# Sequence changes in a minibinder against a DUF5615 protein

The target is an archaeal DUF5615 domain-containing protein.

Target sequence: MLKFLVDECTGAKVSDALSKDGFSAEYVGRIMKGARDERVLQKALEEEKILITNDKDFGEIIYRKGKPHAGVILLRLEKDFPEDRISTIRSIIEELDRETLNQKFIVASEKGVRVRP

Starting binder sequence: NRTIDEMEDVAEEIAMFVGIYNELLDEYEAAGYKSPEIKARIELAGTLINMYIAEYARLKAKLERELQ

Backbone model:
Amino acid sequence: MLKFLVDECTGAKVSDALSKDGFSAEYVGRIMKGARDERVLQKALEEEKILITNDKDFGEIIYRKGKPHAGVILLRLEKDFPEDRISTIRSIIEELDRETLNQKFIVASEKGVRVRP
Amino acid sequence: NRTIDEMEDVAEEIAMFVGIYNELLDEYEAAGYKSPEIKARIELAGTLINMYIAEYARLKAKLERELQ
């Protein structure tokens, strides 16, 4: 079963939708409100959860600072309402298999999905 | 045009990883060129830059075919 941690900036509606879809999804704003990005990433790693975020600073944390992760979906949507975030994430889950989602850094926009090696 | 939009996205990735690459070079120098961990991150950033440059070239060729 895919497991997700939804960043505070991304919103509770995203985690609620994923839980309704049958996935394990927790929301940072409920369990660690105000936590710094590095702590959020560490929690996701410890629990083997894919982090869903709108915060591009996670790229710096991972690629410049070398912090490990269990998978990241970075949303870069121009039209960025909760429904758009949910629709995008559902498409990623359907399009990419579990092996591809785990431990990969995925950047998603209206223009498509890009997997960073 | 979708191909142009994809090229802009790839150019943005190149710019990001060039920035990371340059910051890592400064950190590597500050560590006396002795950190295998920083060196590995430099190598990964360089690999990503090269991959995206190749992707940009592929998209440019695609765009040229679309405009014939």
């Amino acid at each position: 079963m895919l497991k997700f941690l939804v960043d505070e900036c991304t919103g509770a509606k995203v985690s609620d939708a994923l839980s309704k879809d049958g996935f394990s999804a927790e929301y940072v704003g409920r369990i660690m409100k105000g936590a710094r990005d590095e702590r959020v990433l560490q929690k996701a790693l410890e629990e083997e959860k894919i982090l869903i975020t709108n915060d591009k600073d996670f790229g710096e944390i991972i690629y410049r600072k070398g912090k490990p992760h269990a998978g990241v979906i970075l949303l870069r949507l121009e039209k960025d309402f909760p429904e758009d975030r949910i629709s995008t994430i559902r498409s990623i889950i359907e399009e990419l298999d579990r092996e591809t989602l785990n431990q990969k850094f995925i950047v998603a926009s209206e223009k498509g999905v890009r997997v960073r090696p | 045009n979708r191909t142009i939009d994809e090229m802009e996205d790839v150019a943005e990735e190149i710019a990001m990883f060039v920035g990371i690459y340059n910051e890592l070079l400064d950190e590597y120098e500050a560590a006396g060129y002795k950190s295998p961990e920083i060196k590995a991150r430099i190598e990964l950033a360089g690999t990503l830059i090269n991959m995206y440059i190749a992707e940009y070239a592929r998209l440019k060729a695609k765009l040229e075919r679309e405009l014939q």

All structures and effects described here come from computation, not from experiment.

## Glu6Tyr and Glu23Gly

Q: What do Glu6Tyr and Glu23Gly, both in helix 1, do to the starting binder?

A: Together they are predicted to diminish binding. Originally, Glu6 grazes target Arg114 and Glu23 rests against target Arg64. The mutant cannot be placed reliably on the target, so its contacts cannot show which change matters.

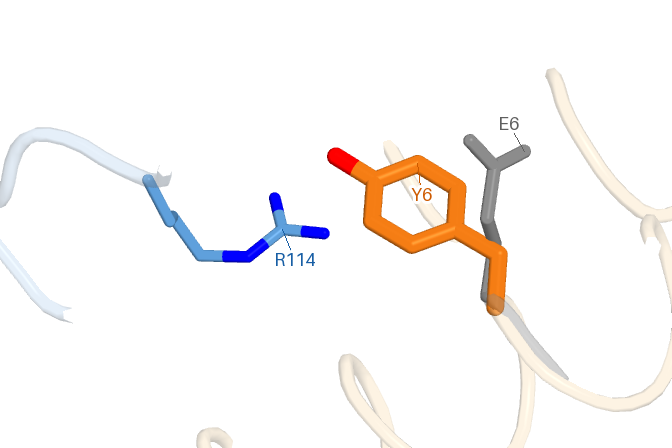
Glu6Tyr near target Arg114, with the mutant overlaid on the earlier pose, the old side chain gray, the new one orange and the target blue. Each close-up shows one of several predicted models, with close polar atoms joined by dashes; a bond that most other predictions lack is treated as absent in the text.

## Glu23Gly

Q: How does Glu23Gly fare alone?

A: It too diminishes predicted binding. Again, no dependable model of the complex emerges. Glycine removes the side chain that meets target Arg64 and tends to loosen helices, either of which may be costly in the starting design.

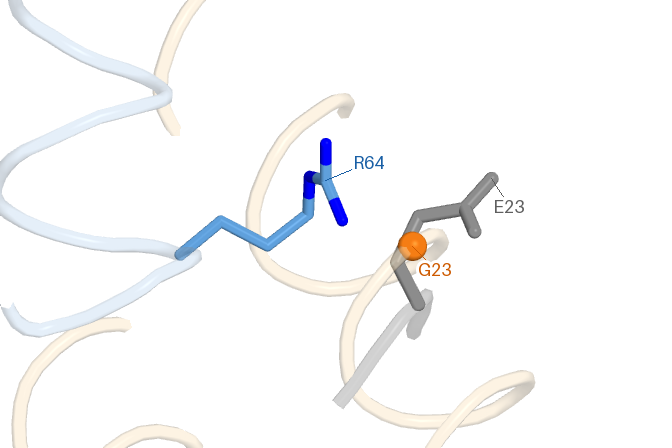
Glu23Gly beside target Arg64.

## Glu23Gly and Leu48Val

Q: What if Glu23Gly is paired with Leu48Val in helix 2?

A: The pair is predicted to boost binding greatly. Leu48 lies against target Tyr63 and Pro117; the shorter Val48 keeps both and adds target Arg116, while Gly23 only skims target Arg64. Along helix 1, binder Asp9 gains a hydrogen bond to target Ser109, and binder Glu13, Met16 and Phe17 lose contacts with target Arg116.

Since Glu23Gly alone is unfavorable, the gain points to valine, which may let the helices settle differently. This mutant becomes the running best.

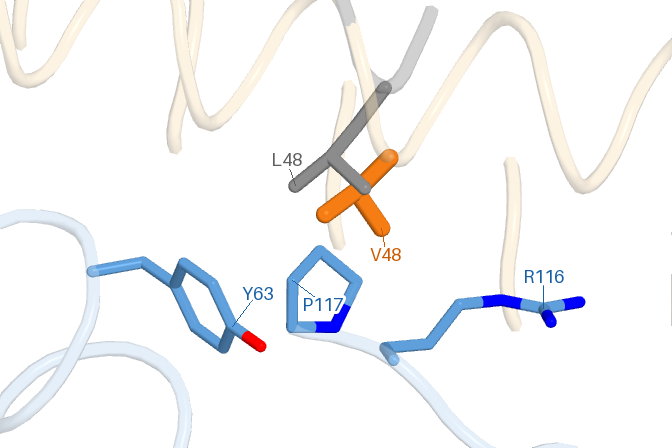
Leu48Val with target Tyr63, Arg116 and Pro117.

## Asp5Gly and Glu13Pro

Q: What follows from putting Asp5Gly and Glu13Pro into helix 1?

A: Binding is predicted to diminish. Gly5 gives up most of the aspartate's contact with target Lys111. Glu13 touches target Val107 and forms a salt bridge with target Arg114, whereas Pro13 merely brushes the valine. Both new residues also tend to destabilize helices, so lost contacts and a disturbed backbone are each plausible causes.

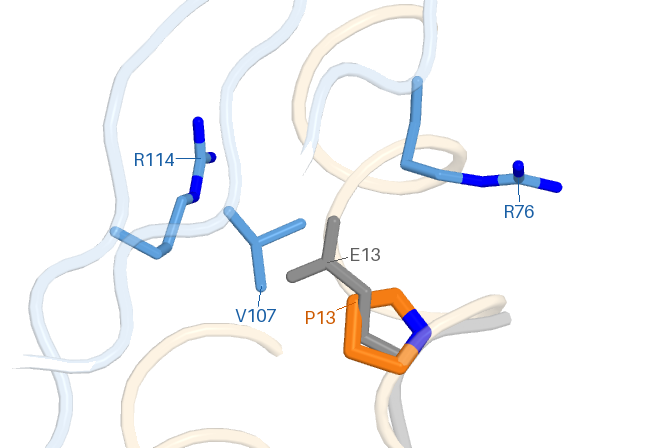
Glu13Pro with target Arg76, Val107 and Arg114.

## Glu13Gln and Tyr52Phe

Q: How does the binder respond to Glu13Gln in helix 1 with Tyr52Phe in helix 2?

A: Predicted binding diminishes sharply. In the running best, Glu13 pairs with the charge of target Arg114, and Tyr52 leans on target Arg114 and Arg116. The mutant has no trustworthy placement. Removing a negative charge beside these arginines may be responsible, but the loss of the tyrosine hydroxyl is not tested separately.

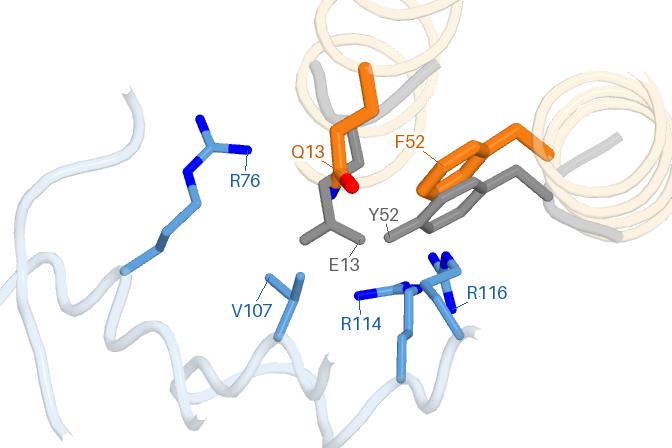
Glu13Gln and Tyr52Phe with target Arg76, Val107, Arg114 and Arg116.

## Asp5Gln

Q: What is the effect of Asp5Gln, early in helix 1?

A: This change is predicted to diminish binding. Both side chains touch target Lys111, but neutral glutamine may suit the positive lysine less well. Elsewhere, binder Glu13 loses its packing against target Arg114 and binder Val48 leaves target Tyr63. A new hydrogen bond from binder Tyr52 to target Arg116 apparently does not compensate.

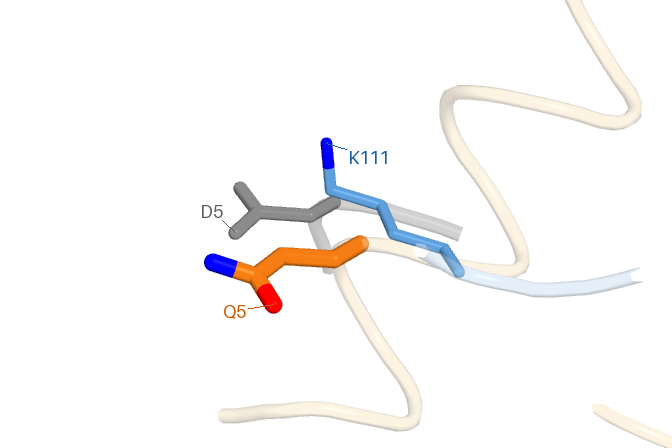
Asp5Gln beside target Lys111.

## Asp9Trp and Glu13Leu

Q: What happens when Asp9Trp and Glu13Leu make helix 1 more hydrophobic?

A: Binding is expected to diminish greatly. Asp9 hydrogen-bonds to target Ser109, whereas Trp9 spreads across a patch including target Arg76, Val107 and Arg114. Leu13 still touches target Arg114 but cannot form the salt bridge, and binder Glu12 loses its bridge to target Arg76. Although other bridges appear, this basic patch seems to prefer well-placed acids to extra bulk.

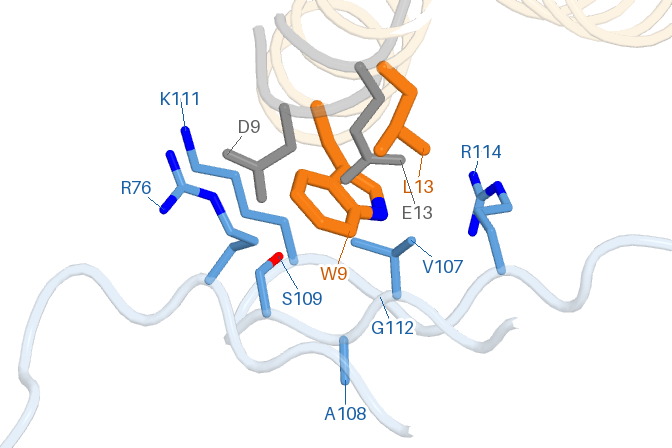
Asp9Trp and Glu13Leu with target residues including Arg76, Val107, Ser109 and Arg114.

## Glu12Asp and Met51Gln

Q: What comes of Glu12Asp in helix 1 together with Met51Gln in helix 2?

A: The combination diminishes predicted binding. Glu12 forms a salt bridge with target Arg76 that the shorter Asp12 does not maintain. Met51 lies against target Arg116 and Pro117, which the more polar Gln51 hardly reaches. Either loss could account for the result.

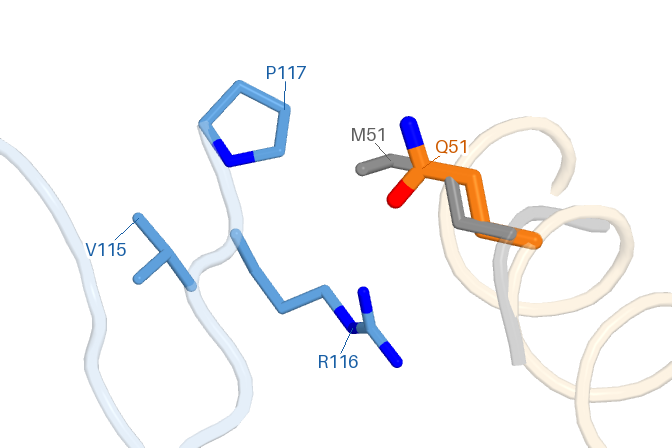
Met51Gln with target Val115, Arg116 and Pro117.

## Arg41Tyr and Met51Tyr

Q: How do two tyrosines in helix 2, Arg41Tyr and Met51Tyr, fare?

A: They are predicted to diminish binding severely. Arg41 hydrogen-bonds to the backbone of target Arg64 and Lys65, while Met51 meets target Arg116 and Pro117. Rigid rings may fit poorly where these flexible chains lie, but the mutant's position on the target is too uncertain to tell.

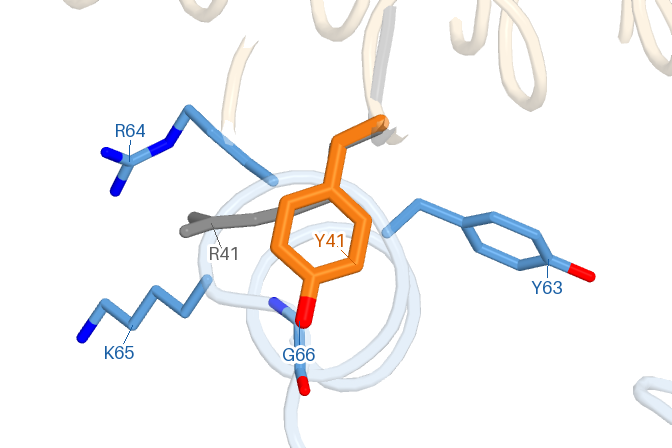
Arg41Tyr, overlaid on the earlier pose, with target Tyr63, Arg64, Lys65 and Gly66.

## Arg2Gln and Glu55Asp

Q: What about Arg2Gln in helix 1 with Glu55Asp in helix 2?

A: Predicted binding is essentially unchanged, and neither change is kept. Gln2 removes a positive charge near target Lys111. Asp55 retains the salt bridge to target Arg116 but loses the glutamate's contact with target Arg114. These effects may be small, or they may cancel.

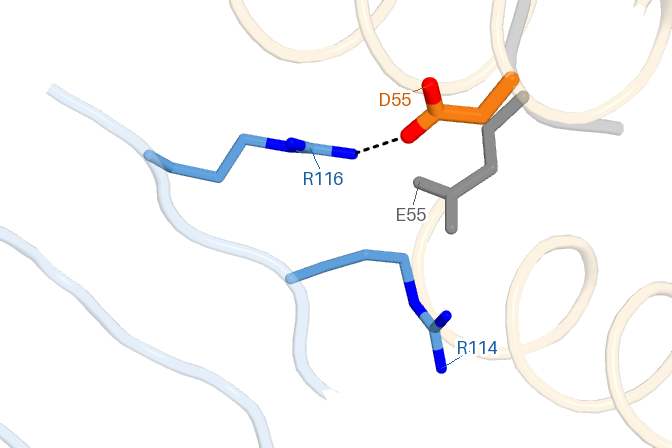
Glu55Asp with target Arg114 and Arg116.

## Tyr52Ala

Q: What does Tyr52Ala do in helix 2?

A: It is predicted to boost binding. Tyr52 sits against target Arg114 and Arg116, while Ala52 only grazes the latter. With the ring gone, binder Asp9 gains a salt bridge to target Arg114 and binder Glu13 gains one to target Arg116. The small side chain probably gives the arginines room to reach these acids. Ala52 joins the running best.

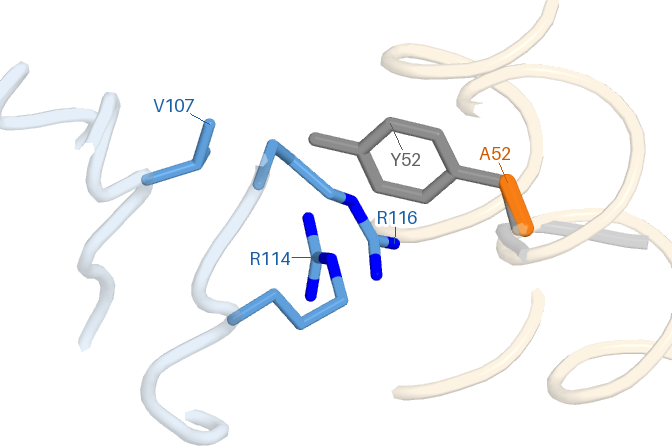
Tyr52Ala with target Val107, Arg114 and Arg116.

## Arg41Met

Q: How does Arg41Met in helix 2 compare with the running best?

A: Binding is expected to diminish. Met41 still lies along target Lys65 and Gly66, but its side chain cannot donate arginine's hydrogen bonds to the backbone of target Arg64 and Lys65. Binder Val48 also loses contact with target Pro117. Nonpolar contact alone seems a poor substitute at this end of the target helix.

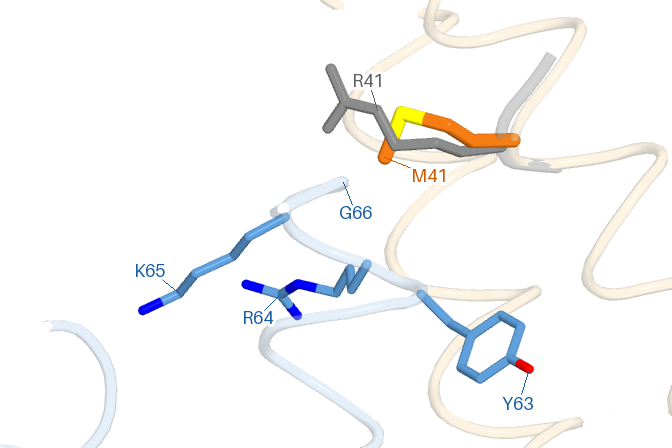
Arg41Met with target Tyr63, Arg64, Lys65 and Gly66.

## Ile20Tyr

Q: What is the result of Ile20Tyr in helix 1?

A: The change diminishes predicted binding. Ile20 nestles against Gly59, Glu60, Tyr63 and Arg64 of the target helix. Tyr20 adds a hydrogen bond to the backbone of target Glu60 but loses target Arg64. The compact, branched isoleucine probably matches this surface better than a long ring does.

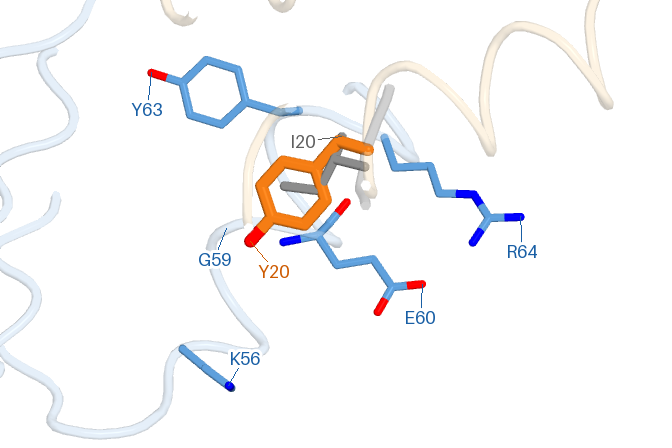
Ile20Tyr with target Lys56, Gly59, Glu60, Tyr63 and Arg64.

## Glu6Tyr and Glu27Asp

Q: What happens with Glu6Tyr and Glu27Asp, at opposite ends of helix 1?

A: Together they boost predicted binding, and both enter the running best. Glu6 scarcely reaches target Lys111, whereas Tyr6 lies across target Lys111, Gly112 and Arg114 and hydrogen-bonds to that arginine. Asp27 keeps the salt bridge to target Arg64, which gains a hydrogen bond to the backbone of binder Gly23.

These gains seem to outweigh losing binder Asp9's bridge to target Arg114 and binder Arg41's hydrogen bond to target Lys65. Neither change is tested alone, so neither can claim the credit.

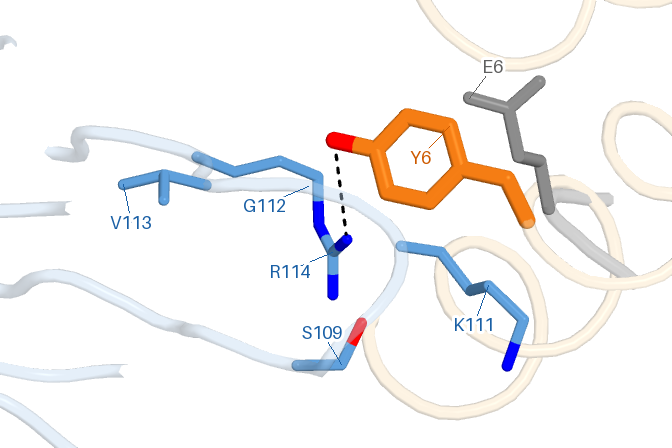
Glu6Tyr with target Ser109, Lys111, Gly112, Val113 and Arg114.

## Ile20Glu and Arg41Gln

Q: Where do Ile20Glu in helix 1 and Arg41Gln in helix 2 lead?

A: They are predicted to diminish binding greatly. Glu20 loses isoleucine's contacts with target Gly59 and Tyr63 and puts a negative charge beside target Glu60. Gln41 hydrogen-bonds to the backbone of target Ile62 and Tyr63 instead of Arg64. Repulsion and lost packing offer a likely explanation, though the glutamine may contribute.

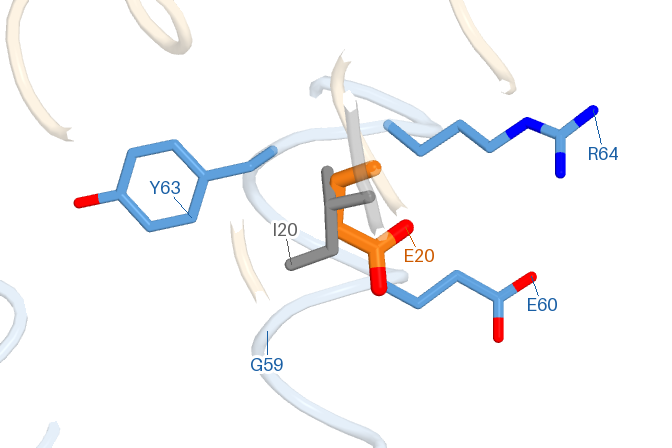
Ile20Glu with target Gly59, Glu60, Tyr63 and Arg64.

## Glu43Ala

Q: What effect does Glu43Ala have in helix 2?

A: Predicted binding stays about level, and the change is not kept. Neither side chain makes a lasting contact with the target, which probably explains the indifference.

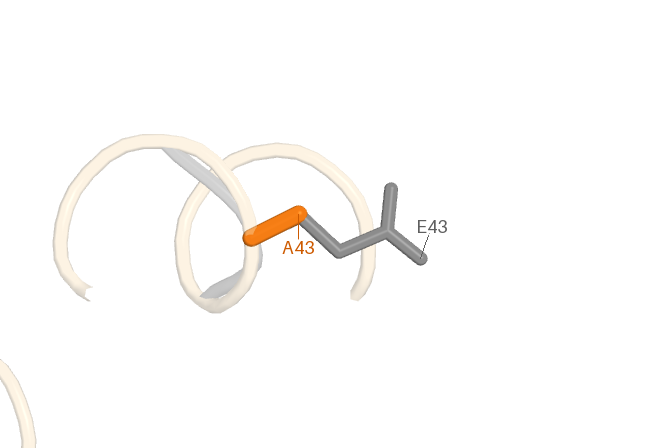
Glu43Ala, with no target residue near enough to be drawn.

## The overall best design

The best design carries Glu6Tyr, Glu23Gly, Glu27Asp, Leu48Val and Tyr52Ala, which together are predicted to boost binding greatly over the start. Its interface is modelled with confidence.

Final binder sequence: NRTIDYMEDVAEEIAMFVGIYNGLLDDYEAAGYKSPEIKARIELAGTVINMAIAEYARLKAKLERELQ

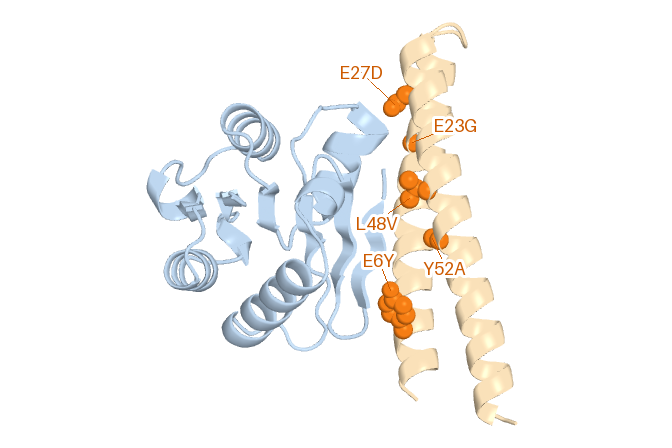
The final complex, with the target pale blue, the binder pale orange and the side chains that differ from the start as orange spheres.

## What this target wants from a binder

The predictions favor compact hydrophobic side chains around target Tyr63, particularly binder Ile20 and Val48. Binder Phe17 and Leu44 share that patch, and Met51 extends it over target Arg116 and Pro117. Nearby, arginine is favored at binder position 41, where it hydrogen-bonds to the target backbone.

They also favor acids facing the target's basic residues: binder Asp5 by target Lys111, Glu12 by target Arg76, Glu13 by target Arg114 and Arg116, and Asp27 by target Arg64. A small residue at binder position 52 appears to make room for such pairing. Binder Tyr6 is favored only as tested alongside Asp27, and Gly23 is tolerated with Val48 but unfavorable alone.

The predictions argue against a ring at binder position 20, methionine at 41 and glutamine at 5. With less certainty, because the changes come in pairs, they also discourage an acid at 20, tryptophan at 9, shortening Glu12, and replacing Glu13 or Met51.